Q: The target is a spore coat protein from Bacillota: MSLNLSQKERMLLNDQKSHEQICIQKYNNYASQAQDPELKRLFSTYAGQEQQHLNTINQILAGQVPNTNQQQSQQGQQASAMSQAQTAGQVGMKNQNDAALCEDMLMTEKYVSGVYNISIFEFADANVRQALNHIQKEEQQHGEGIFNYMKSHGMYNVQQ

The starting minibinder is: SNFIEELRGLSDEEIKRRIARRILNIAKRIFGPDDDGGSDNPFRRKYTWDDVKRFINMLVRLEFNTFVPGITEDELRRREEEIEREMREYLESQ

This is the structural model for those sequences.
């Protein structure tokens, strides 16, 4: 049985599609702006995952039940996020731009994830809710990955 | 058809107006009356006004910071309050 979305559900999916497009654009732009090659790779990886979220939403809008069991092979980059408090010697001077990009993406992930959290319960179909839950889980993982990168590079602000 | 493309070439003030309208419309879709009946949704729930305000706050922070770099905290707060007033007016008219 194909999905039978209400007009409200279709409009809400288009709203979430726009937020995925925002995430794709921000991650790609910030990958180009970041100075640290490790951060460029992290942002590029997350941009690719946001594209998969967009693809999932488009499948739902087309009436398809998404397969949420797919694994993203790009998640192998979390090992690089574990390094290097020692690279932080003069970090305040050369990494301030990169820290600002990370802080903005943490805020973005928080708000996008929060919008998913409220919006998910507006959908009647359990498979749609599960697909959106999967997307929301990946947004939280992006936030954790960025936080771990910041922590390992001395960008974490303990006063805040 | 793409909201990001619709903003291309617009002044900052036009961008701000479009973001405010967009946020209000999203809030109306979630918190307004259910025009599809909603009889098959086991999770239909009542929302408090605090739920509405928190949702508007999240969207204001997400979209204005994305598309209006350098927007001040004072202007974010004013936009949030304006959208809240319009949303309250809408809910009271329903």
């Amino acid at each position: 049985m194909s999905l039978n979305l209400s007009q409200k559900e279709r409009m809400l999916l288009n709203d979430q599609k726009s937020h995925e497009q925002i995430c794709i654009q921000k991650y790609n732009n910030y990958a180009s702006q970041a100075q640290d090659p490790e951060l460029k790779r992290l942002f590029s990886t997350y941009a690719g995952q946001e594209q998969q979220h967009l693809n999932t939403i488009n499948q739902i809008l087309a009436g398809q039940v998404p397969n949420t069991n797919q694994q993203q092979s790009q998640q192998g980059q979390q090992a690089s996020a574990m390094s290097q408090a020692q690279t932080a010697g003069q970090v305040g001077m050369k990494n301030q731009n990169d820290a600002a990009l990370c802080e903005d993406m943490l805020m973005t992930e928080k708000y996008v994830s929060g919008v998913y959290n409220i919006s998910i319960f507006e959908f009647a179909d359990a498979n749609v809710r599960q697909a959106l839950n999967h997307i929301q889980k990946e947004e939280q993982q992006h936030g954790e990955g960025i936080f771990n990168y910041m922590k390992s590079h001395g960008m974490y602000n303990v006063q805040q | 058809s793409n909201f990001i493309e619709e903003l291309r070439g617009l002044s900052d003030e036009e961008i701000k107006r479009r973001i405010a309208r967009r946020i209000l419309n999203i809030a109306k879709r979630i918190f307004g009356p259910d025009d599809d009946g909603g009889s098959d949704n086991p999770f239909r729930r009542k929302y408090t006004w605090d739920d509405v305000k928190r949702f508007i706050n999240m969207l204001v922070r997400l979209e204005f910071n994305t598309f209006v770099p350098g927007i001040t905290e004072d202007e974010l707060r004013r936009r949030e309050e304006e959208i809240e007033r319009e949303m309250r007016e809408y809910l009271e008219s329903q």

A: None of these binders has been made or tested, so all structures and outcomes are predictions.

Q: The first round changes binder leucine 62 to methionine and phenylalanine 67 to leucine. Leu62 rests against target His19, Thr108 and Val112, and Phe67 against target Ile22. Is this deleterious to binding?

A: Yes, it is predicted to be deleterious. Met62 trades Thr108 for target Ile22 and Tyr111, while Leu67 only grazes Ile22, perhaps lacking the ring's reach. The starting design remains the template, the best so far.

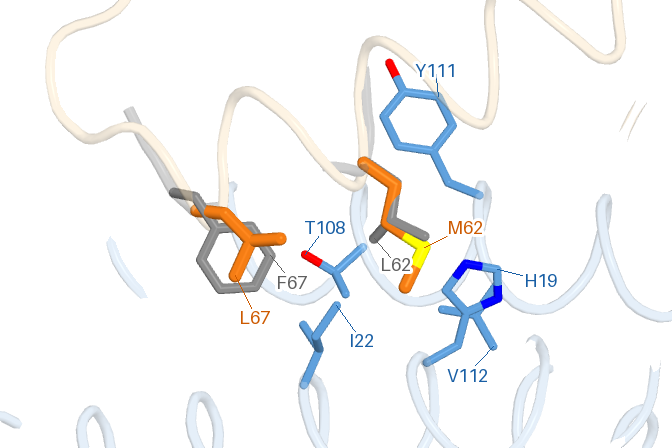
Leucine 62 to methionine and phenylalanine 67 to leucine near target His19, Ile22 and Val112, with old side chains gray, new ones orange and target residues blue. Here and below, any dashes link polar atoms that lie close in one sampled model; some don't hold up in repeat predictions, and the text doesn't count them.

Q: Tag aspartate 36 to asparagine plus glutamate 63 to alanine as better, worse or tie. Loop residue Asp36 has no steady contact; Glu63 hydrogen-bonds to target His19.

A: Far worse, by prediction. Ala63 meets target Tyr111 in a shifted pose. Losing the His19 bond may unseat the binder.

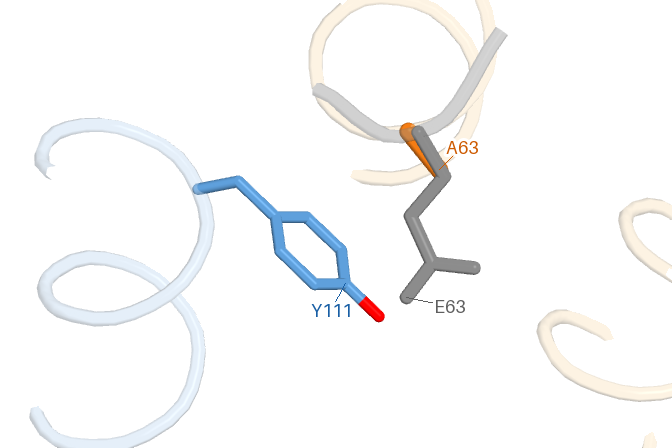
Glutamate 63 to alanine near target Tyr111, with the old binder overlaid on the new pose.

Q: Would binding suffer with arginine 29 to isoleucine and leucine 62 to glutamine? Arg29 touches target Met11 and salt-bridges Asp15; Leu62 contacts His19, Thr108 and Val112.

A: Yes, predicted binding suffers. Ile29 contacts target Lys8, Met11 and Leu12 but cannot form a salt bridge, and polar Gln62 leaves its old partners for Tyr111. Either loss could matter.

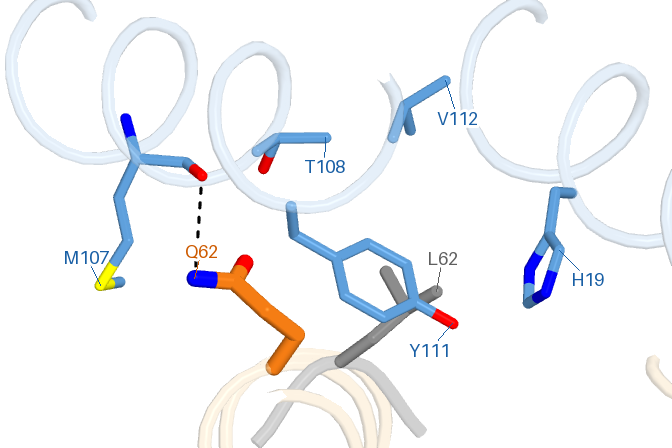
Leucine 62 to glutamine among target His19, Thr108, Tyr111 and Val112.

Q: Is phenylalanine 55 to leucine with asparagine 65 to aspartate a gain, a loss or neutral? Phe55 covers target Val115 and Ile118; Asn65 has no steady partner.

A: Neutral in the prediction, so the template stays. Leu55 keeps both contacts, suggesting a smaller hydrophobic residue suffices. Asp65 sits near the like-charged target Asp104.

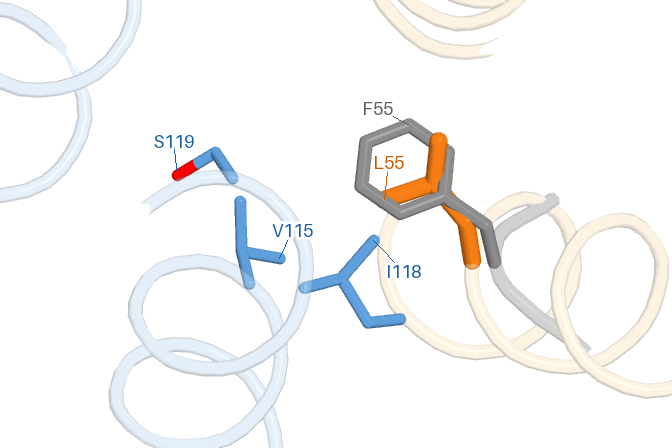
Phenylalanine 55 to leucine beside target Val115 and Ile118.

Q: Would I regret ordering tyrosine 47 to phenylalanine with phenylalanine 67 to isoleucine? Loop residue Tyr47 hydrogen-bonds to target Glu122, and Phe67 leans on Ile22.

A: Probably; predicted binding gets worse. Phe47 lacks the bonding hydroxyl and Ile67 holds no steady contact, so both may contribute.

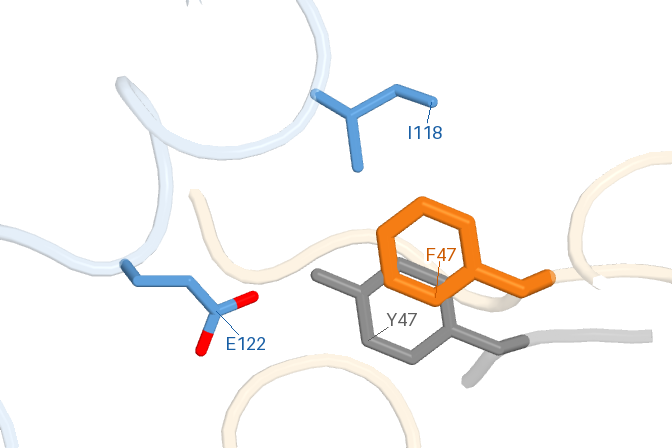
Tyrosine 47 to phenylalanine near target Ile118 and Glu122.

Q: What happens with arginine 22 to glutamine and phenylalanine 31 to tyrosine, in the second helix? Arg22 skims target Asp15, Ser18 and His19, and Phe31 brushes Ile118.

A: Binding is expected to deteriorate. Both replacements make only glancing contact. Removing a positive charge near Asp15 may be the cost.

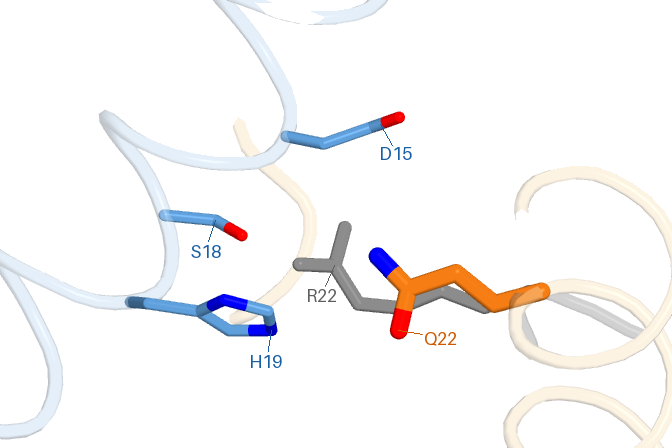
Arginine 22 to glutamine near target Asp15, Ser18 and His19.

Q: Is arginine 22 to lysine with leucine 59 to phenylalanine deleterious? Arg22 has those same faint contacts, and Leu59 touches target Val115.

A: No, it is predicted to be neutral, and the template stays. Phe59 adds target Asp15 and His19. Lys22 bridges to Asp15 while binder Arg29 loses its bridge, possibly an even exchange.

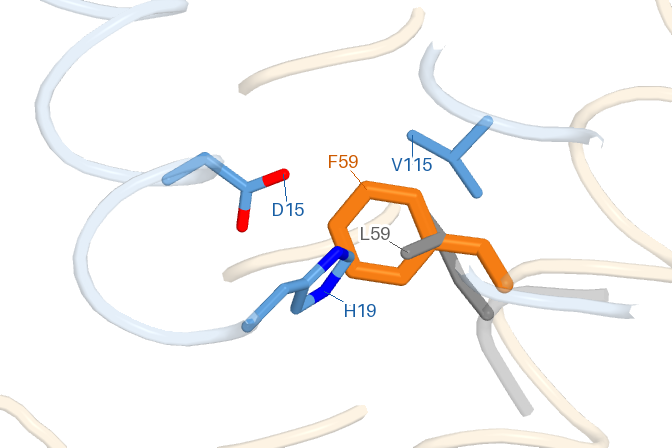
Leucine 59 to phenylalanine beside target Asp15, His19 and Val115.

Q: Better, worse or tie for aspartate 12 to leucine with asparagine 65 to arginine? Neither original residue steadily touches the target.

A: Better, by prediction, and this becomes the template. Arg65, on the third helix, salt-bridges target Asp104 and lies against Met107. Leu12 finds no partner, so the charge pair is the likelier cause, though the mutations come together.

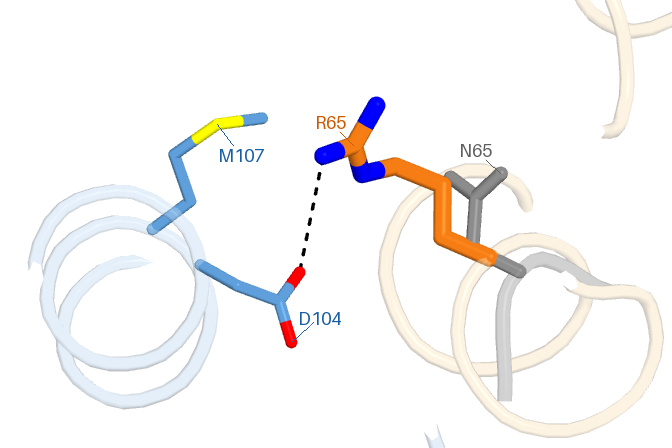
Asparagine 65 to arginine beside target Asp104 and Met107.

Q: Would binding suffer with arginine 29 to histidine and phenylalanine 67 to glutamate? Here Arg29 contacts target Lys8, Met11 and Leu12 and bridges to Asp15; Phe67 covers Ile22.

A: Yes, modelled binding suffers greatly. His29 keeps Met11 but offers Asp15 only a hydrogen bond, and Glu67 leaves Ile22. Losing a charge pair and a hydrophobic contact together probably explains it.

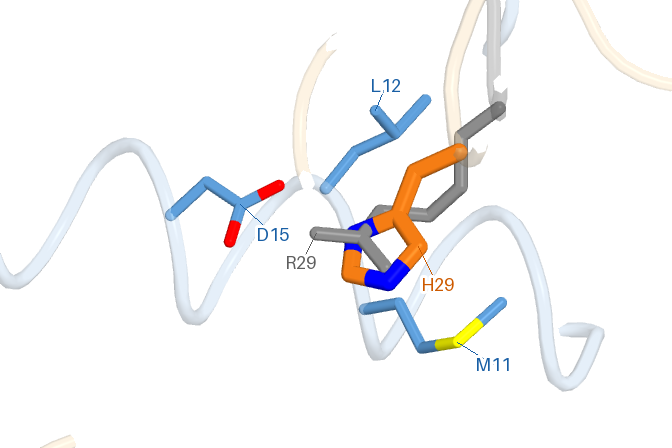
Arginine 29 to histidine near target Met11, Leu12 and Asp15.

Q: Gain, loss or neutral for arginine 22 to histidine with asparagine 41 to aspartate? Arg22 now bridges to target Asp15, and loop residue Asn41 hydrogen-bonds to the backbone of target Phe121 and Glu122.

A: A predicted loss. Both interactions fade, plausibly because histidine is mostly uncharged and aspartate's side chain cannot donate hydrogen bonds.

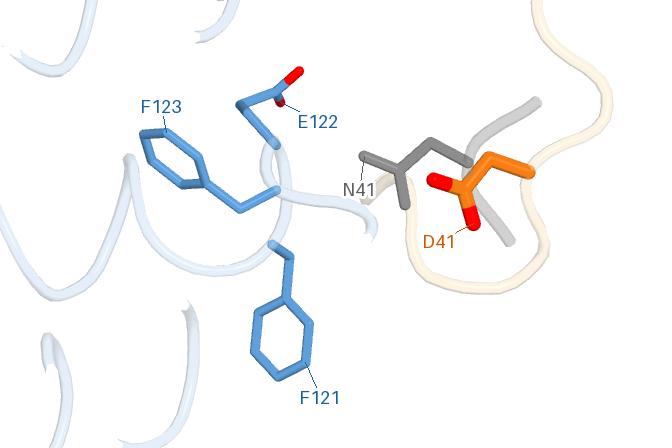
Asparagine 41 to aspartate near target Phe121 and Glu122.

Q: Would I regret asparagine 2 to histidine with arginine 8 to tryptophan? Both sit in loops, Asn2 grazing target Gln21 and Arg8 without a steady partner.

A: Probably; computed binding worsens. Neither replacement engages the target, and binder Thr66 loses target Lys26. The local contacts don't explain why.

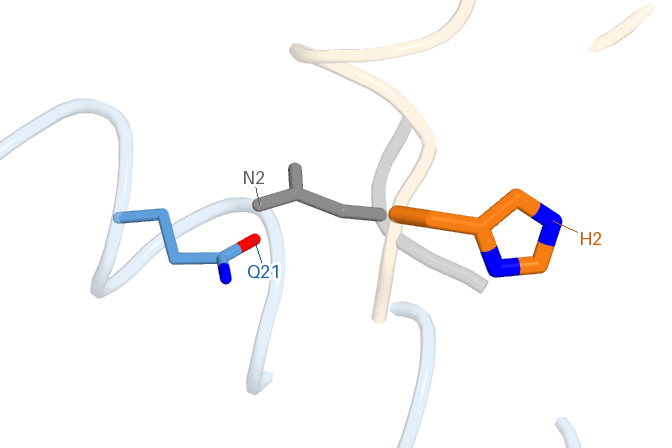
Asparagine 2 to histidine near target Gln21.

Q: What happens with arginine 22 to asparagine and arginine 65 to asparagine? They bridge to target Asp15 and Asp104, respectively.

A: Predicted binding deteriorates. Neither asparagine keeps a steady contact, suggesting these aspartates favor long, positive partners.

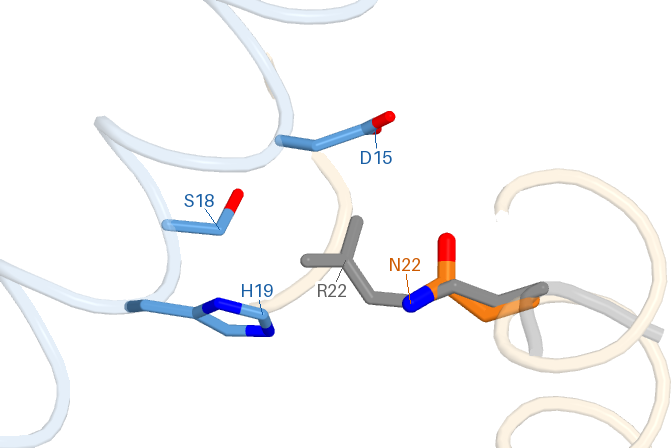
Arginine 22 to asparagine near target Asp15, Ser18 and His19.

Q: Is glutamate 63 to tyrosine with arginine 65 to leucine deleterious? Glu63 bonds to target His19, and Arg65 engages Asp104 and Met107.

A: Yes, deleterious in the prediction. Tyr63 keeps the hydrogen bond and presses against target His19 and Ile22, but Leu65 merely brushes Tyr111. The missing salt bridge is the likely cost.

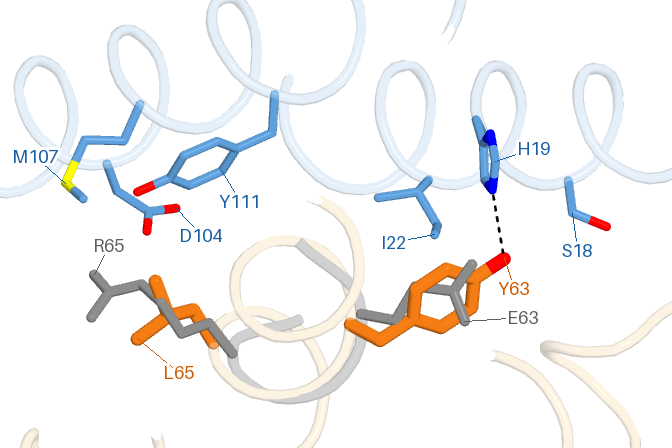
Glutamate 63 to tyrosine and arginine 65 to leucine near target His19, Ile22, Asp104 and Tyr111.

Q: Better, worse or tie for glutamate 63 to tyrosine with threonine 66 to serine? Glu63 bonds to target His19; Thr66 touches Ile22 and Lys26 and hydrogen-bonds to Lys26 and the Gly92 backbone.

A: Better, as modelled, and both mutations join the template. Ser66 keeps both hydrogen bonds, while Tyr63 bonds to His19 and lies against it and Ile22. With binder Arg65 retained, the ring's extra packing may pay off, though serine could also contribute.

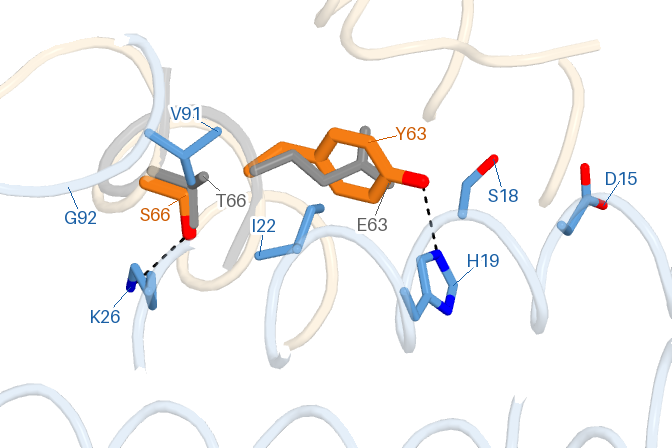
Threonine 66 to serine and glutamate 63 to tyrosine near target His19, Ile22, Lys26 and Gly92.

Q: Would binding suffer with serine 1 to tyrosine and phenylalanine 3 to serine? Ser1 has no steady contact, and Phe3 skims target Ser18.

A: No, it is expected to hold steady, leaving the template unchanged. Tyr1 reaches target Asn14 and Lys17, and Ser3 still skims Ser18. Binder Arg22 loses its salt bridge, perhaps offsetting the new contacts.

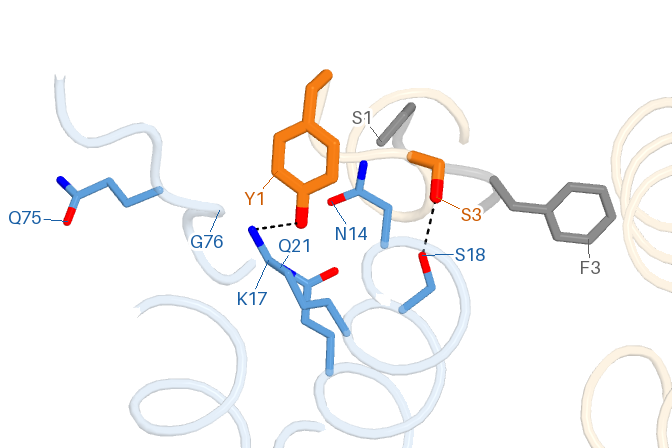
Serine 1 to tyrosine and phenylalanine 3 to serine near target Asn14, Lys17 and Ser18.

Q: Gain, loss or neutral for isoleucine 4 to lysine with arginine 29 to tyrosine? Ile4, in the first helix, nestles against target Gln21, Ile22, Gln25 and Val91; Arg29 engages Met11 and Asp15.

A: A large predicted loss. Lys4 only grazes Gln25, and Tyr29 contacts target Gln7 and Met11 without the salt bridge. Charge probably arrives where packing is needed and vanishes where it is useful.

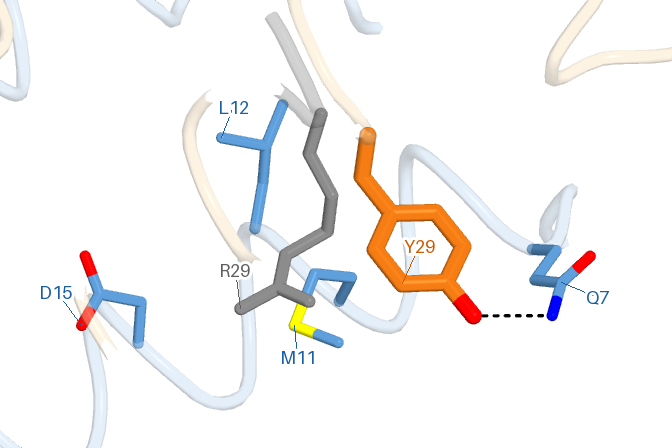
Arginine 29 to tyrosine near target Gln7, Met11 and Asp15.

Q: Which design is best overall?

A: The one carrying aspartate 12 to leucine, glutamate 63 to tyrosine, asparagine 65 to arginine and threonine 66 to serine, predicted to be far better than the start: SNFIEELRGLSLEEIKRRIARRILNIAKRIFGPDDDGGSDNPFRRKYTWDDVKRFINMLVRLYFRSFVPGITEDELRRREEEIEREMREYLESQ

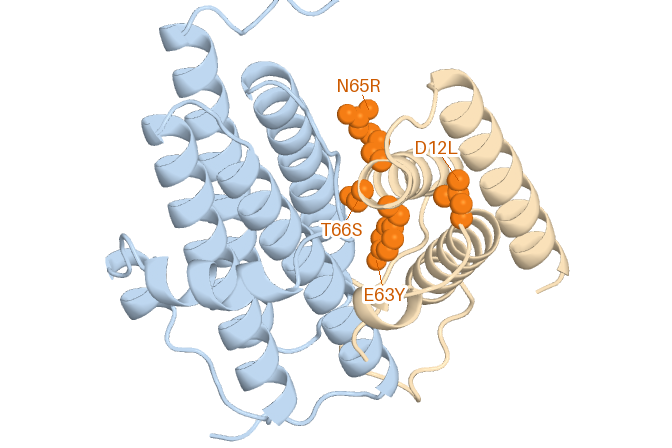
The final complex, with the target pale blue, the binder pale orange and the mutated side chains as orange spheres.

Q: What does this target want from a binder?

A: The predictions favor long, positive side chains at binder positions 22 and 29, facing target Asp15, and at 65, facing Asp104. They favor hydrophobic packing from binder Ile4 and Phe67 around target Ile22, and from positions 55, 59 and 62 along target Val112, Val115 and Ile118, with some freedom in size at 55 and 59. Hydrogen bonds complete the modelled interface: binder Asn41 to the target backbone, Tyr47 to Glu122, Tyr63 to His19, and Ser66 to Lys26 and Gly92.

They disfavor removing those positive charges or hydrogen bonds, putting polar or charged residues at 4, 62 or 67, and giving up the ring at 67. Because the mutations come in pairs, each position's share remains an inference.